Scientist: The target is a STAS/SEC14 domain-containing protein from Phyllobacteriaceae: MNFLDAVPAVRRIDTDREDLFAVDIVGHVAAADAENLFGLLEAAYALHPKLDVLVRLIDHDGVDWPHVSDETARQGTAHALEHVRRCAAVGDPDWIPYAQGFFATPPPFELRHFDREDEAAAWRWLDARPAKPP

The starting nanobody, numbered sequentially rather than by an antibody scheme, is: QWQLVESGGGLVQAGGSLRLSCTASGFTIRYIDMGWYRQTAGNEREWVAFISRGGSTEYADSVKGRFTISRDNAKNTVYLQMNSLKPEDTAVYYCAAYFGGPLGGPHWGQGTPVTVSS

Predicted complex (target, then binder):
């Protein structure tokens, strides 16, 4: 059994901030895991009108988008645009410049990419720390 | 400004084959999950095939074993090879890009019509 095969695709990271939603995304995200992630985000939005997000991408191989319900995806997107203030993406090659042709100016929220070796900079930018060392 | 342009559709006899192409401009598909959907008159678009940014594939049950999705990141193009075509495959075929997160998805091209005659 491969160690990565035993790790959940979506795992919450506890932090020292209540208004920061931090998560690991590992490998390919099945639709059930994506639906659960959207549900966790909705709960966070209900508690915090503005939310910072940190995502660590670990060998990420996409999301099973075809099996995520259209309503969940649309609602999740609209609520992220409304509630997310800053998002740090850690790991994997930087894909933000590839998406810039899609955005009008200004961007919908502050989105920054950090290489894995620069993870500490992502935490500093969000003024936060993980609650337990990995 | 980004764009997805499908091509390769047309009229084909049942049992025949077609290869659809979808070329992206304004962004690179290298880190983007991609897919194909199809739509018949009066119905919602139905998912057909998916290919992740890393090349993992999945197919709707109705097309498994007959259709193959592939990607060529250097050409910024996704393909759908359709073999053993049936009249029920008649539809407008749409390429889809999944940017994820706040961009939502899927995001569509203009579509390419495929007609399979009996």
């Amino acid at each position: 059994m491969n160690f990565l095969d035993a790790v959940p695709a979506v795992r919450r990271i506890d932090t020292d901030r209540e208004d920061l939603f931090a998560v690991d995304i590992v490998g390919h995200v099945a639709a059930a895991d994506a639906e659960n992630l959207f549900g966790l985000l909705e709960a966070a939005y209900a508690l915090h009108p503005k939310l910072d997000v940190l995502v660590r991408l670990i060998d990420h191989d996409g999301v099973d988008w075809p099996h995520v319900s259209d309503e969940t995806a649309r609602q999740g997107t609209a609520h992220a645009l409304e509630h997310v203030r800053r998002c740090a993406a850690v790991g994997d090659p930087d894909w933000i410049p590839y998406a810039q042709g899609f955005f009008a100016t200004p961007p919908p929220f502050e989105l920054r990419h950090f290489d894995r070796e620069d993870e500490a900079a992502a935490w500093r930018w969000l003024d936060a720390r993980p609650a337990k060392p990995p | 400004q980004w764009q997805l342009v499908e091509s390769g559709g047309g009229l084909v006899q049942a049992g025949g084959s077609l290869r659809l192409s979808c070329t992206a401009s304004g962004f690179t598909i290298r880190y983007i999950d991609m897919g194909w959907y199809r739509q018949t008159a009066g119905n919602e678009r139905e998912w057909v095939a998916f290919i992740s940014r890393g090349g993992s594939t999945e197919y709707a049950d109705s097309v498994k074993g007959r259709f193959t999705i592939s990607r060529d990141n250097a050409k910024n193009t996704v393909y759908l090879q359709m073999n053993s075509l049936k009249p029920e495959d008649t539809a407008v075929y749409y390429c889809a890009a999944y940017f994820g997160g706040p961009l939502g998805g899927p995001h569509w091209g203009q579509g390419t019509p495929v007609t399979v005659s009996s």

All structures and binding changes here are computed predictions, not laboratory measurements.

What does S56M in the binder's CDR2 do?

Colleague: Predicted binding is improved, and this becomes the best design so far. Serine hydrogen-bonds to target D61, whereas methionine lies against target H28. Covering that ring with a flexible, nonpolar side chain seems worth more than the lost bond.

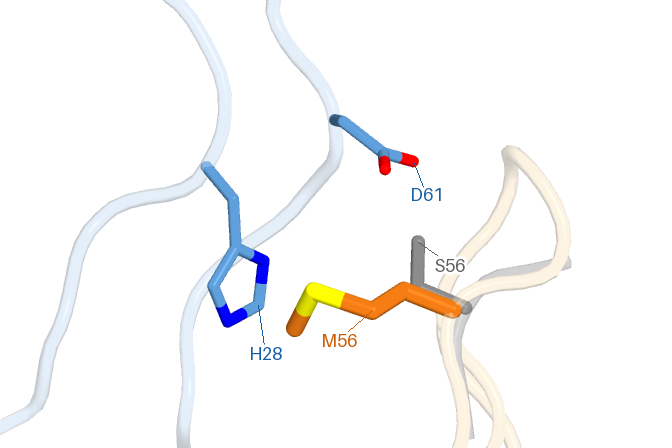
S56M beside target H28 and D61, with the old side chain gray, the new one orange and target residues blue. Dashes in these pictures mark polar contacts in a single prediction; the text follows the consensus of the predictions, so the two can differ.

Scientist: What about adding Y31F in CDR1 and G105W in CDR3?

Colleague: The pair is predicted to be advantageous, and both are kept. Without its hydroxyl, ring 31 still meets target P93 and Y98 and also touches W95. Glycine 105 has no consistent partner, but tryptophan reaches target W65, A73 and R74. That added burial plausibly helps, though neither mutation is tested alone.

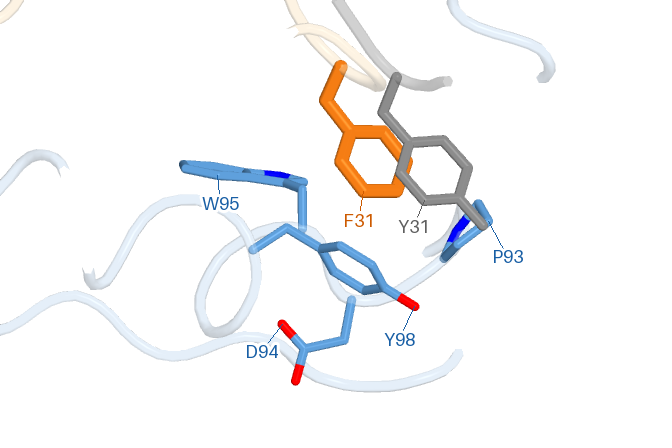
Y31F with target P93, D94, W95 and Y98.

Scientist: And G54T in CDR2 with Y98W in CDR3?

Colleague: Predicted binding is greatly reduced. Threonine still hydrogen-bonds to target D61, as the glycine backbone does, but tryptophan keeps only target W65 from the tyrosine's W65 and P66 contacts. The binder shifts, and its D33 loses a hydrogen bond to target W65. Either larger residue may crowd the fit.

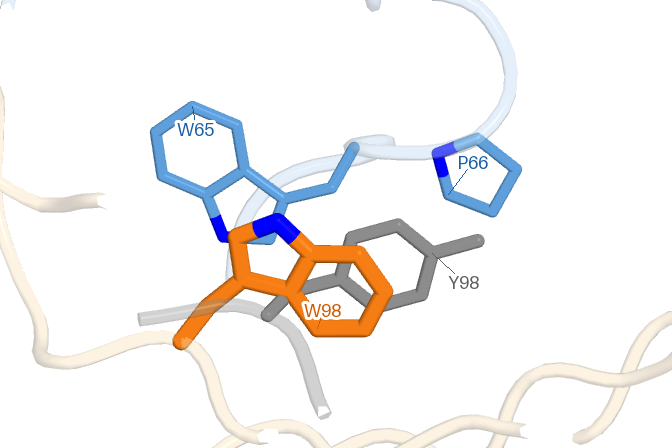
Binder Y98W with target W65 and P66.

Scientist: Back on the best design so far, how do Y98I and H107W in CDR3 fare?

Colleague: They are predicted to be very damaging. The original tyrosine rests on target W65 and P66, and the histidine on target F102. The mutant cannot be placed reliably, so its contacts are unknown. Losing the aromatic ring at binder position 98 is one possible cause.

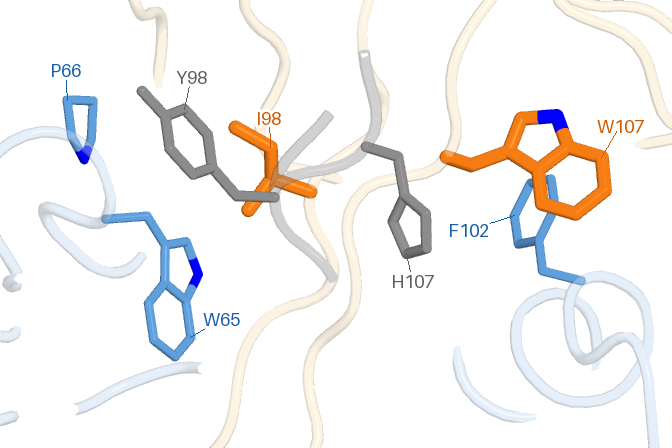
Binder Y98I and H107W with target W65, P66 and F102.

Scientist: What happens with S52T and G54F, both in CDR2?

Colleague: Predicted binding is sharply reduced, with no dependable binding arrangement. The serine and the glycine backbone both hydrogen-bond to target D61. I suspect this turn has little room for a branched side chain or a large ring.

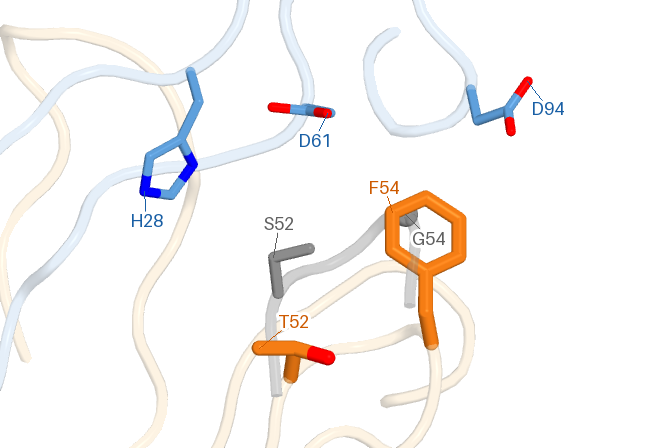
S52T and G54F near target H28, D61 and D94.

Scientist: Suppose M56S puts the original serine back?

Colleague: That is predicted to be damaging, so methionine stays. The hydrogen bond to target D61 returns and binder P102 gains contact with target L81, but the packing against target H28 goes. This supports the value of covering H28.

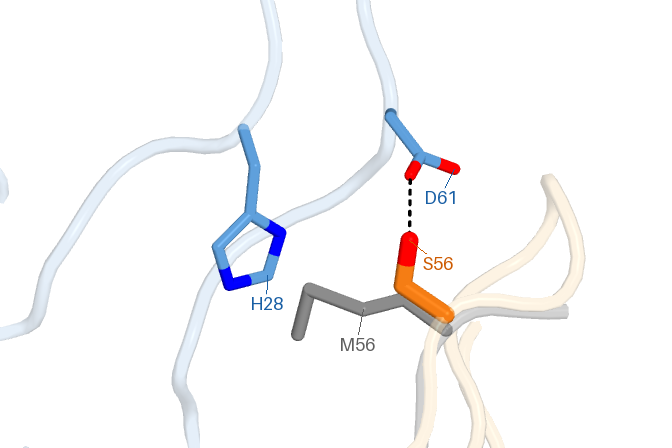
M56S with target H28 and D61.

Scientist: How about S52N in CDR2 with Y98K in CDR3?

Colleague: The combination is predicted to be severely damaging, and no trustworthy complex emerges. Asparagine may disturb the serine's fit with target D61, while lysine puts a charge where tyrosine covers the largely nonpolar target W65 and P66.

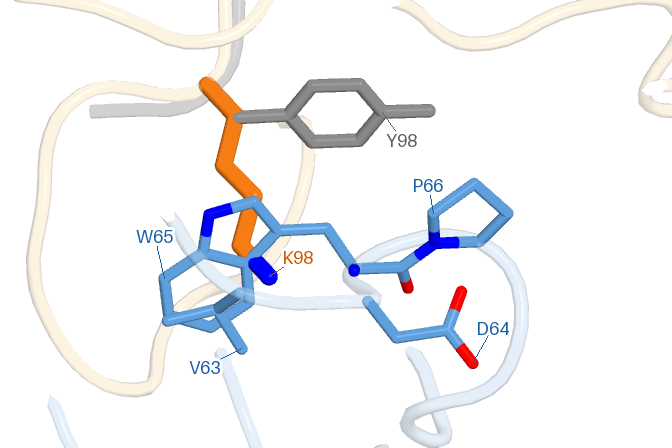
Binder Y98K, laid onto the earlier design's pose, with target V63, D64, W65 and P66.

Scientist: And the CDR3 neighbours P106K and H107F?

Colleague: Predicted binding is improved, and both join the best design so far. Proline has no lasting contact, whereas lysine forms a salt bridge with target D70. Phenylalanine gives up the histidine's contact with target F102 and finds no steady replacement. The charge pair is a plausible explanation, but the two effects are not separated.

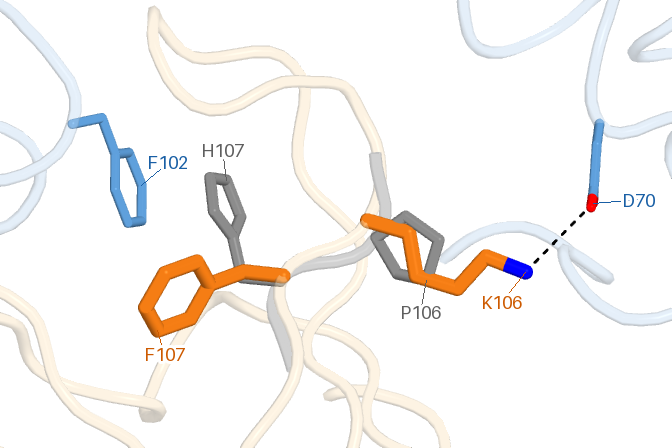
P106K and H107F with target D70 and F102.

Scientist: What does the binder's Y98A do alone?

Colleague: It greatly reduces predicted binding, leaving the binder's placement uncertain. A methyl group presumably cannot cover target W65 and P66 as the tyrosine ring does. This isolates position 98 as important and could help explain the earlier double mutants that change it.

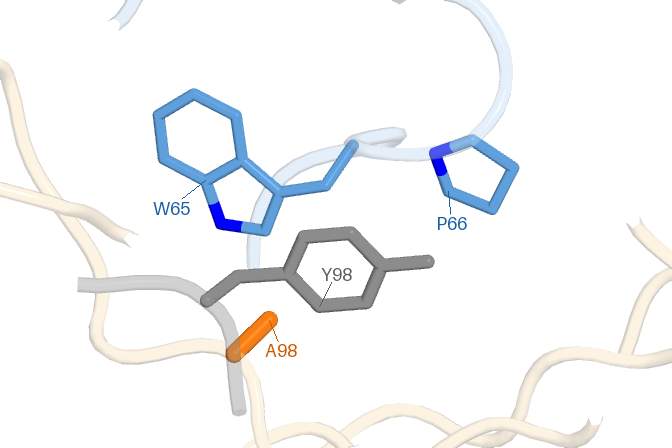
Binder Y98A with target W65 and P66.

Scientist: What about T28F and D33N in CDR1?

Colleague: Together they are predicted to be highly damaging. Threonine touches the target's own Y98. Aspartate sits against target G62 and W65, hydrogen-bonding to W65 and the V63 backbone. The mutant has no reliable pose, but replacing an acceptor oxygen with a donor group could upset those bonds. The phenylalanine's bulk may also matter.

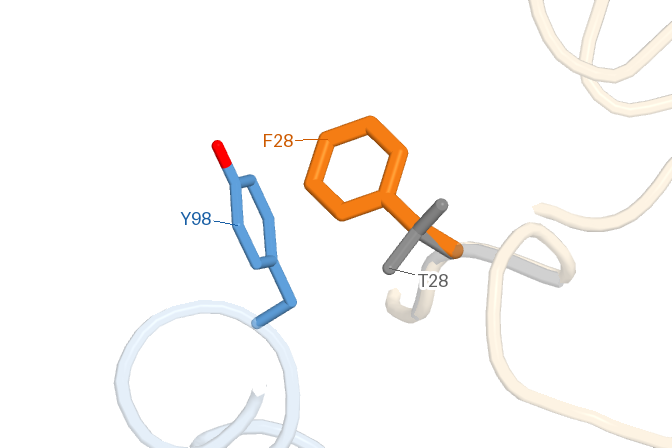
T28F, laid onto the earlier design's pose, with target Y98.

Scientist: And S52N by itself?

Colleague: Predicted binding is strongly reduced. Serine nestles against target D61 and hydrogen-bonds to it, while asparagine holds no steady contact. The binder moves, and despite new contacts elsewhere, its D33 loses the bonds to target V63 and W65. The small serine appears to keep the neighbouring polar contacts aligned.

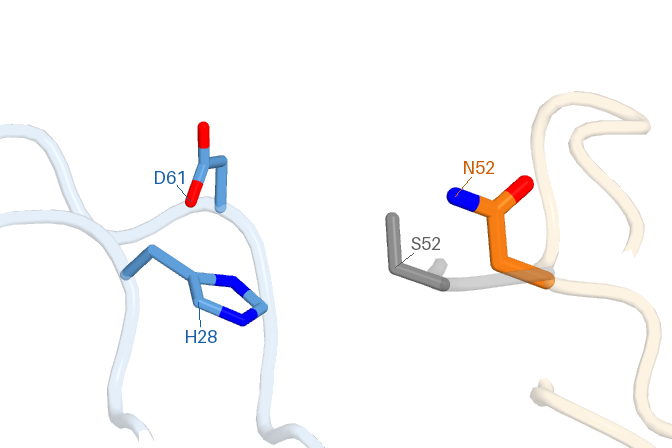
S52N with target H28 and D61.

Scientist: How do F50I in CDR2 and G101R in CDR3 compare with the best design so far?

Colleague: They are predicted to be very damaging. Phenylalanine spans target H28 and P66, but isoleucine reaches only P66. Glycine just grazes target L81 and F102, whereas arginine meets target A104 in an altered pose. The missing ring, the added bulk and charge, or both could be responsible.

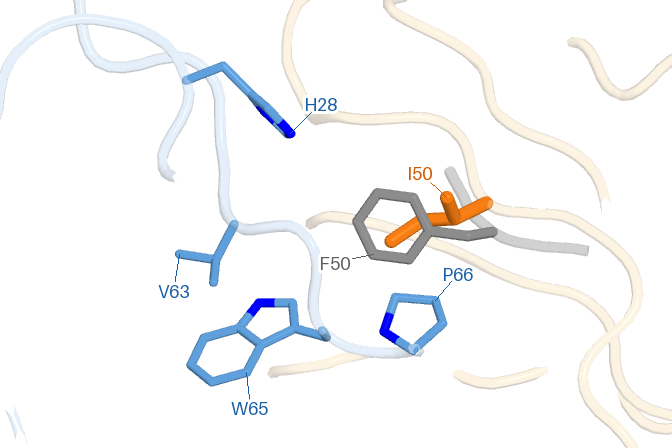
F50I with target H28, V63, W65 and P66.

Scientist: What does R53H in CDR2 do?

Colleague: Predicted binding is reduced. Arginine lies along target H60, D61 and G62, and histidine loses G62. The longer, positively charged side chain probably suits this acidic loop better, although no salt bridge is modelled.

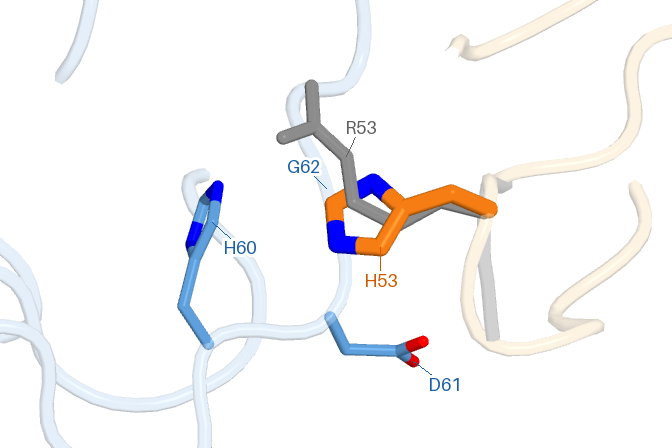
R53H with target H60, D61 and G62.

Scientist: And the binder mutations F50V and G101M?

Colleague: That mutant's predicted binding is much reduced. Valine retains target P66 but loses H28. Methionine reaches well beyond the glycine, to target A34, L37, F38, V63 and W65. However, the binder is repositioned, with its S52 leaving target D61 and its F31 leaving target W95. New hydrophobic contacts apparently need not compensate for disturbing established ones.

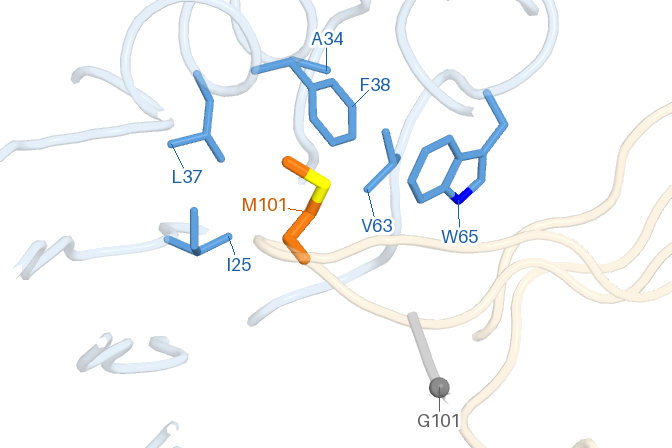
Binder G101M, with the old binder laid onto the new pose, among target I25, A34, L37, F38, V63 and W65.

Scientist: What about F99W in CDR3?

Colleague: It is predicted to be tolerated, with binding about unchanged. Either ring rests against target F102, and the larger one finds no additional partner. The design keeps phenylalanine.

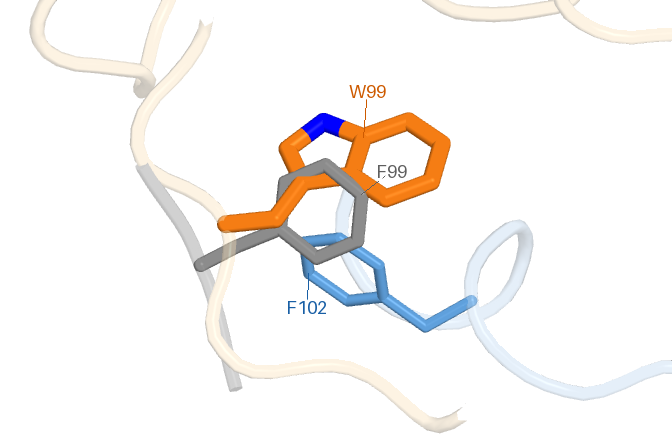
F99W with target F102.

Scientist: How does D33N fare alongside S52R?

Colleague: This pair is predicted to be severely damaging, and the mutant has no convincing placement. It alters both the aspartate bonded to target V63 and W65 and the serine bonded to target D61. Arginine could complement D61's charge, but may be too large for the serine's space.

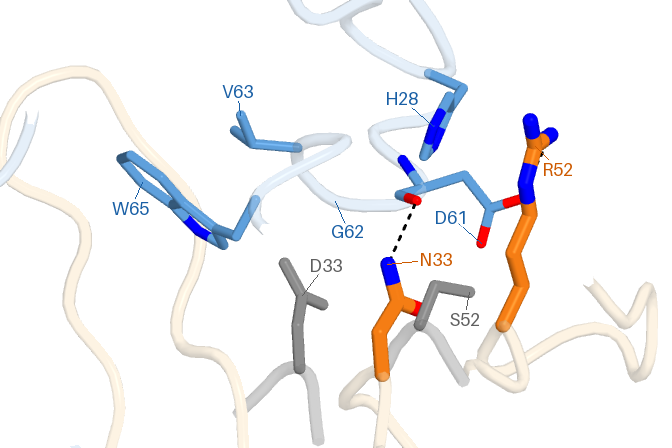
D33N and S52R with target H28, D61, G62, V63 and W65.

Scientist: And D33Q with G54H?

Colleague: Predicted binding is greatly reduced, and the structure is too uncertain to show new contacts. Glutamine changes the length and charge of the group facing target V63 and W65, while histidine may crowd the glycine's turn beside target D61.

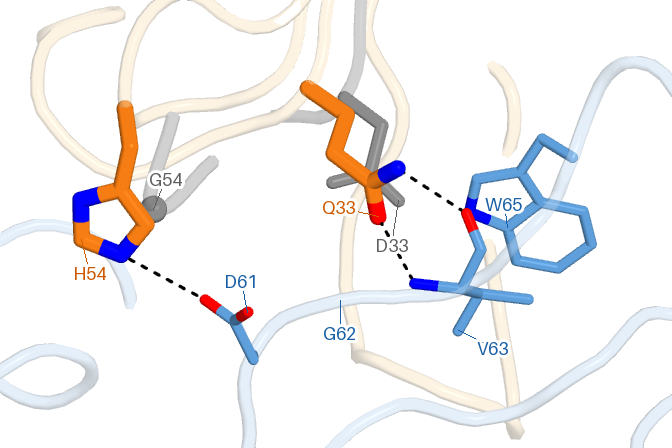
D33Q and G54H with target D61, G62, V63 and W65.

Scientist: What happens with F50Y and R53S in CDR2?

Colleague: They are predicted to be very damaging. Tyrosine keeps target H28 and P66 and adds packing and a backbone hydrogen bond at V63. Serine, though, only brushes target D61 and G62 and loses the arginine's contact with H60. A cost from shortening position 53 would fit R53H, but burying the tyrosine hydroxyl could cost something too.

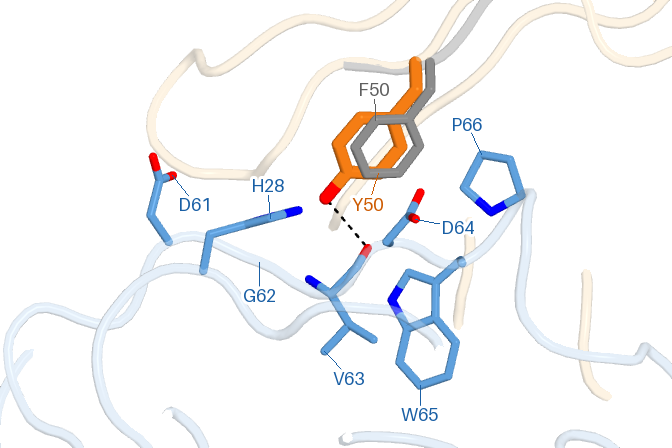
F50Y with target H28 and the stretch from D61 to P66.

Scientist: Which design is best overall?

Colleague: The one carrying Y31F, S56M, G105W, P106K and H107F. Its predicted binding is greatly improved over the start, and its interface is modelled with confidence: QWQLVESGGGLVQAGGSLRLSCTASGFTIRFIDMGWYRQTAGNEREWVAFISRGGMTEYADSVKGRFTISRDNAKNTVYLQMNSLKPEDTAVYYCAAYFGGPLGWKFWGQGTPVTVSS

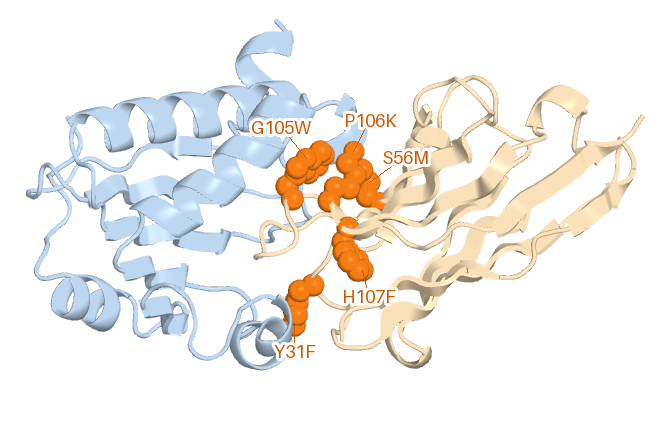
The final complex, with the target pale blue, the binder pale orange and side chains that differ from the start as orange spheres.

Scientist: So what does this target want from a binder?

Colleague: The predictions favor a precise polar fit along target D61 to W65. Binder S52 and G54 offer small hydrogen-bonding partners for D61, the long R53 follows the loop, and the acidic D33 bonds to target V63 and W65. The evidence for D33 and G54 comes only from paired mutations.

Around that, they favor aromatic and nonpolar cover: binder Y98 on target W65 and P66, binder F50 and M56 on target H28, binder F31 on target W95 and Y98, and phenylalanine or tryptophan at binder 99 on target F102. Binder W105 against target A73 and R74, and K106 opposite target D70, each belong to a favorable pair.

They argue against replacing binder Y98, enlarging S52 or shortening R53. Judging by double mutants, they also discourage neutralizing binder D33, removing the ring at 50 or adding bulk at 54 or 101. Added contacts look most useful when the existing polar network stays in place.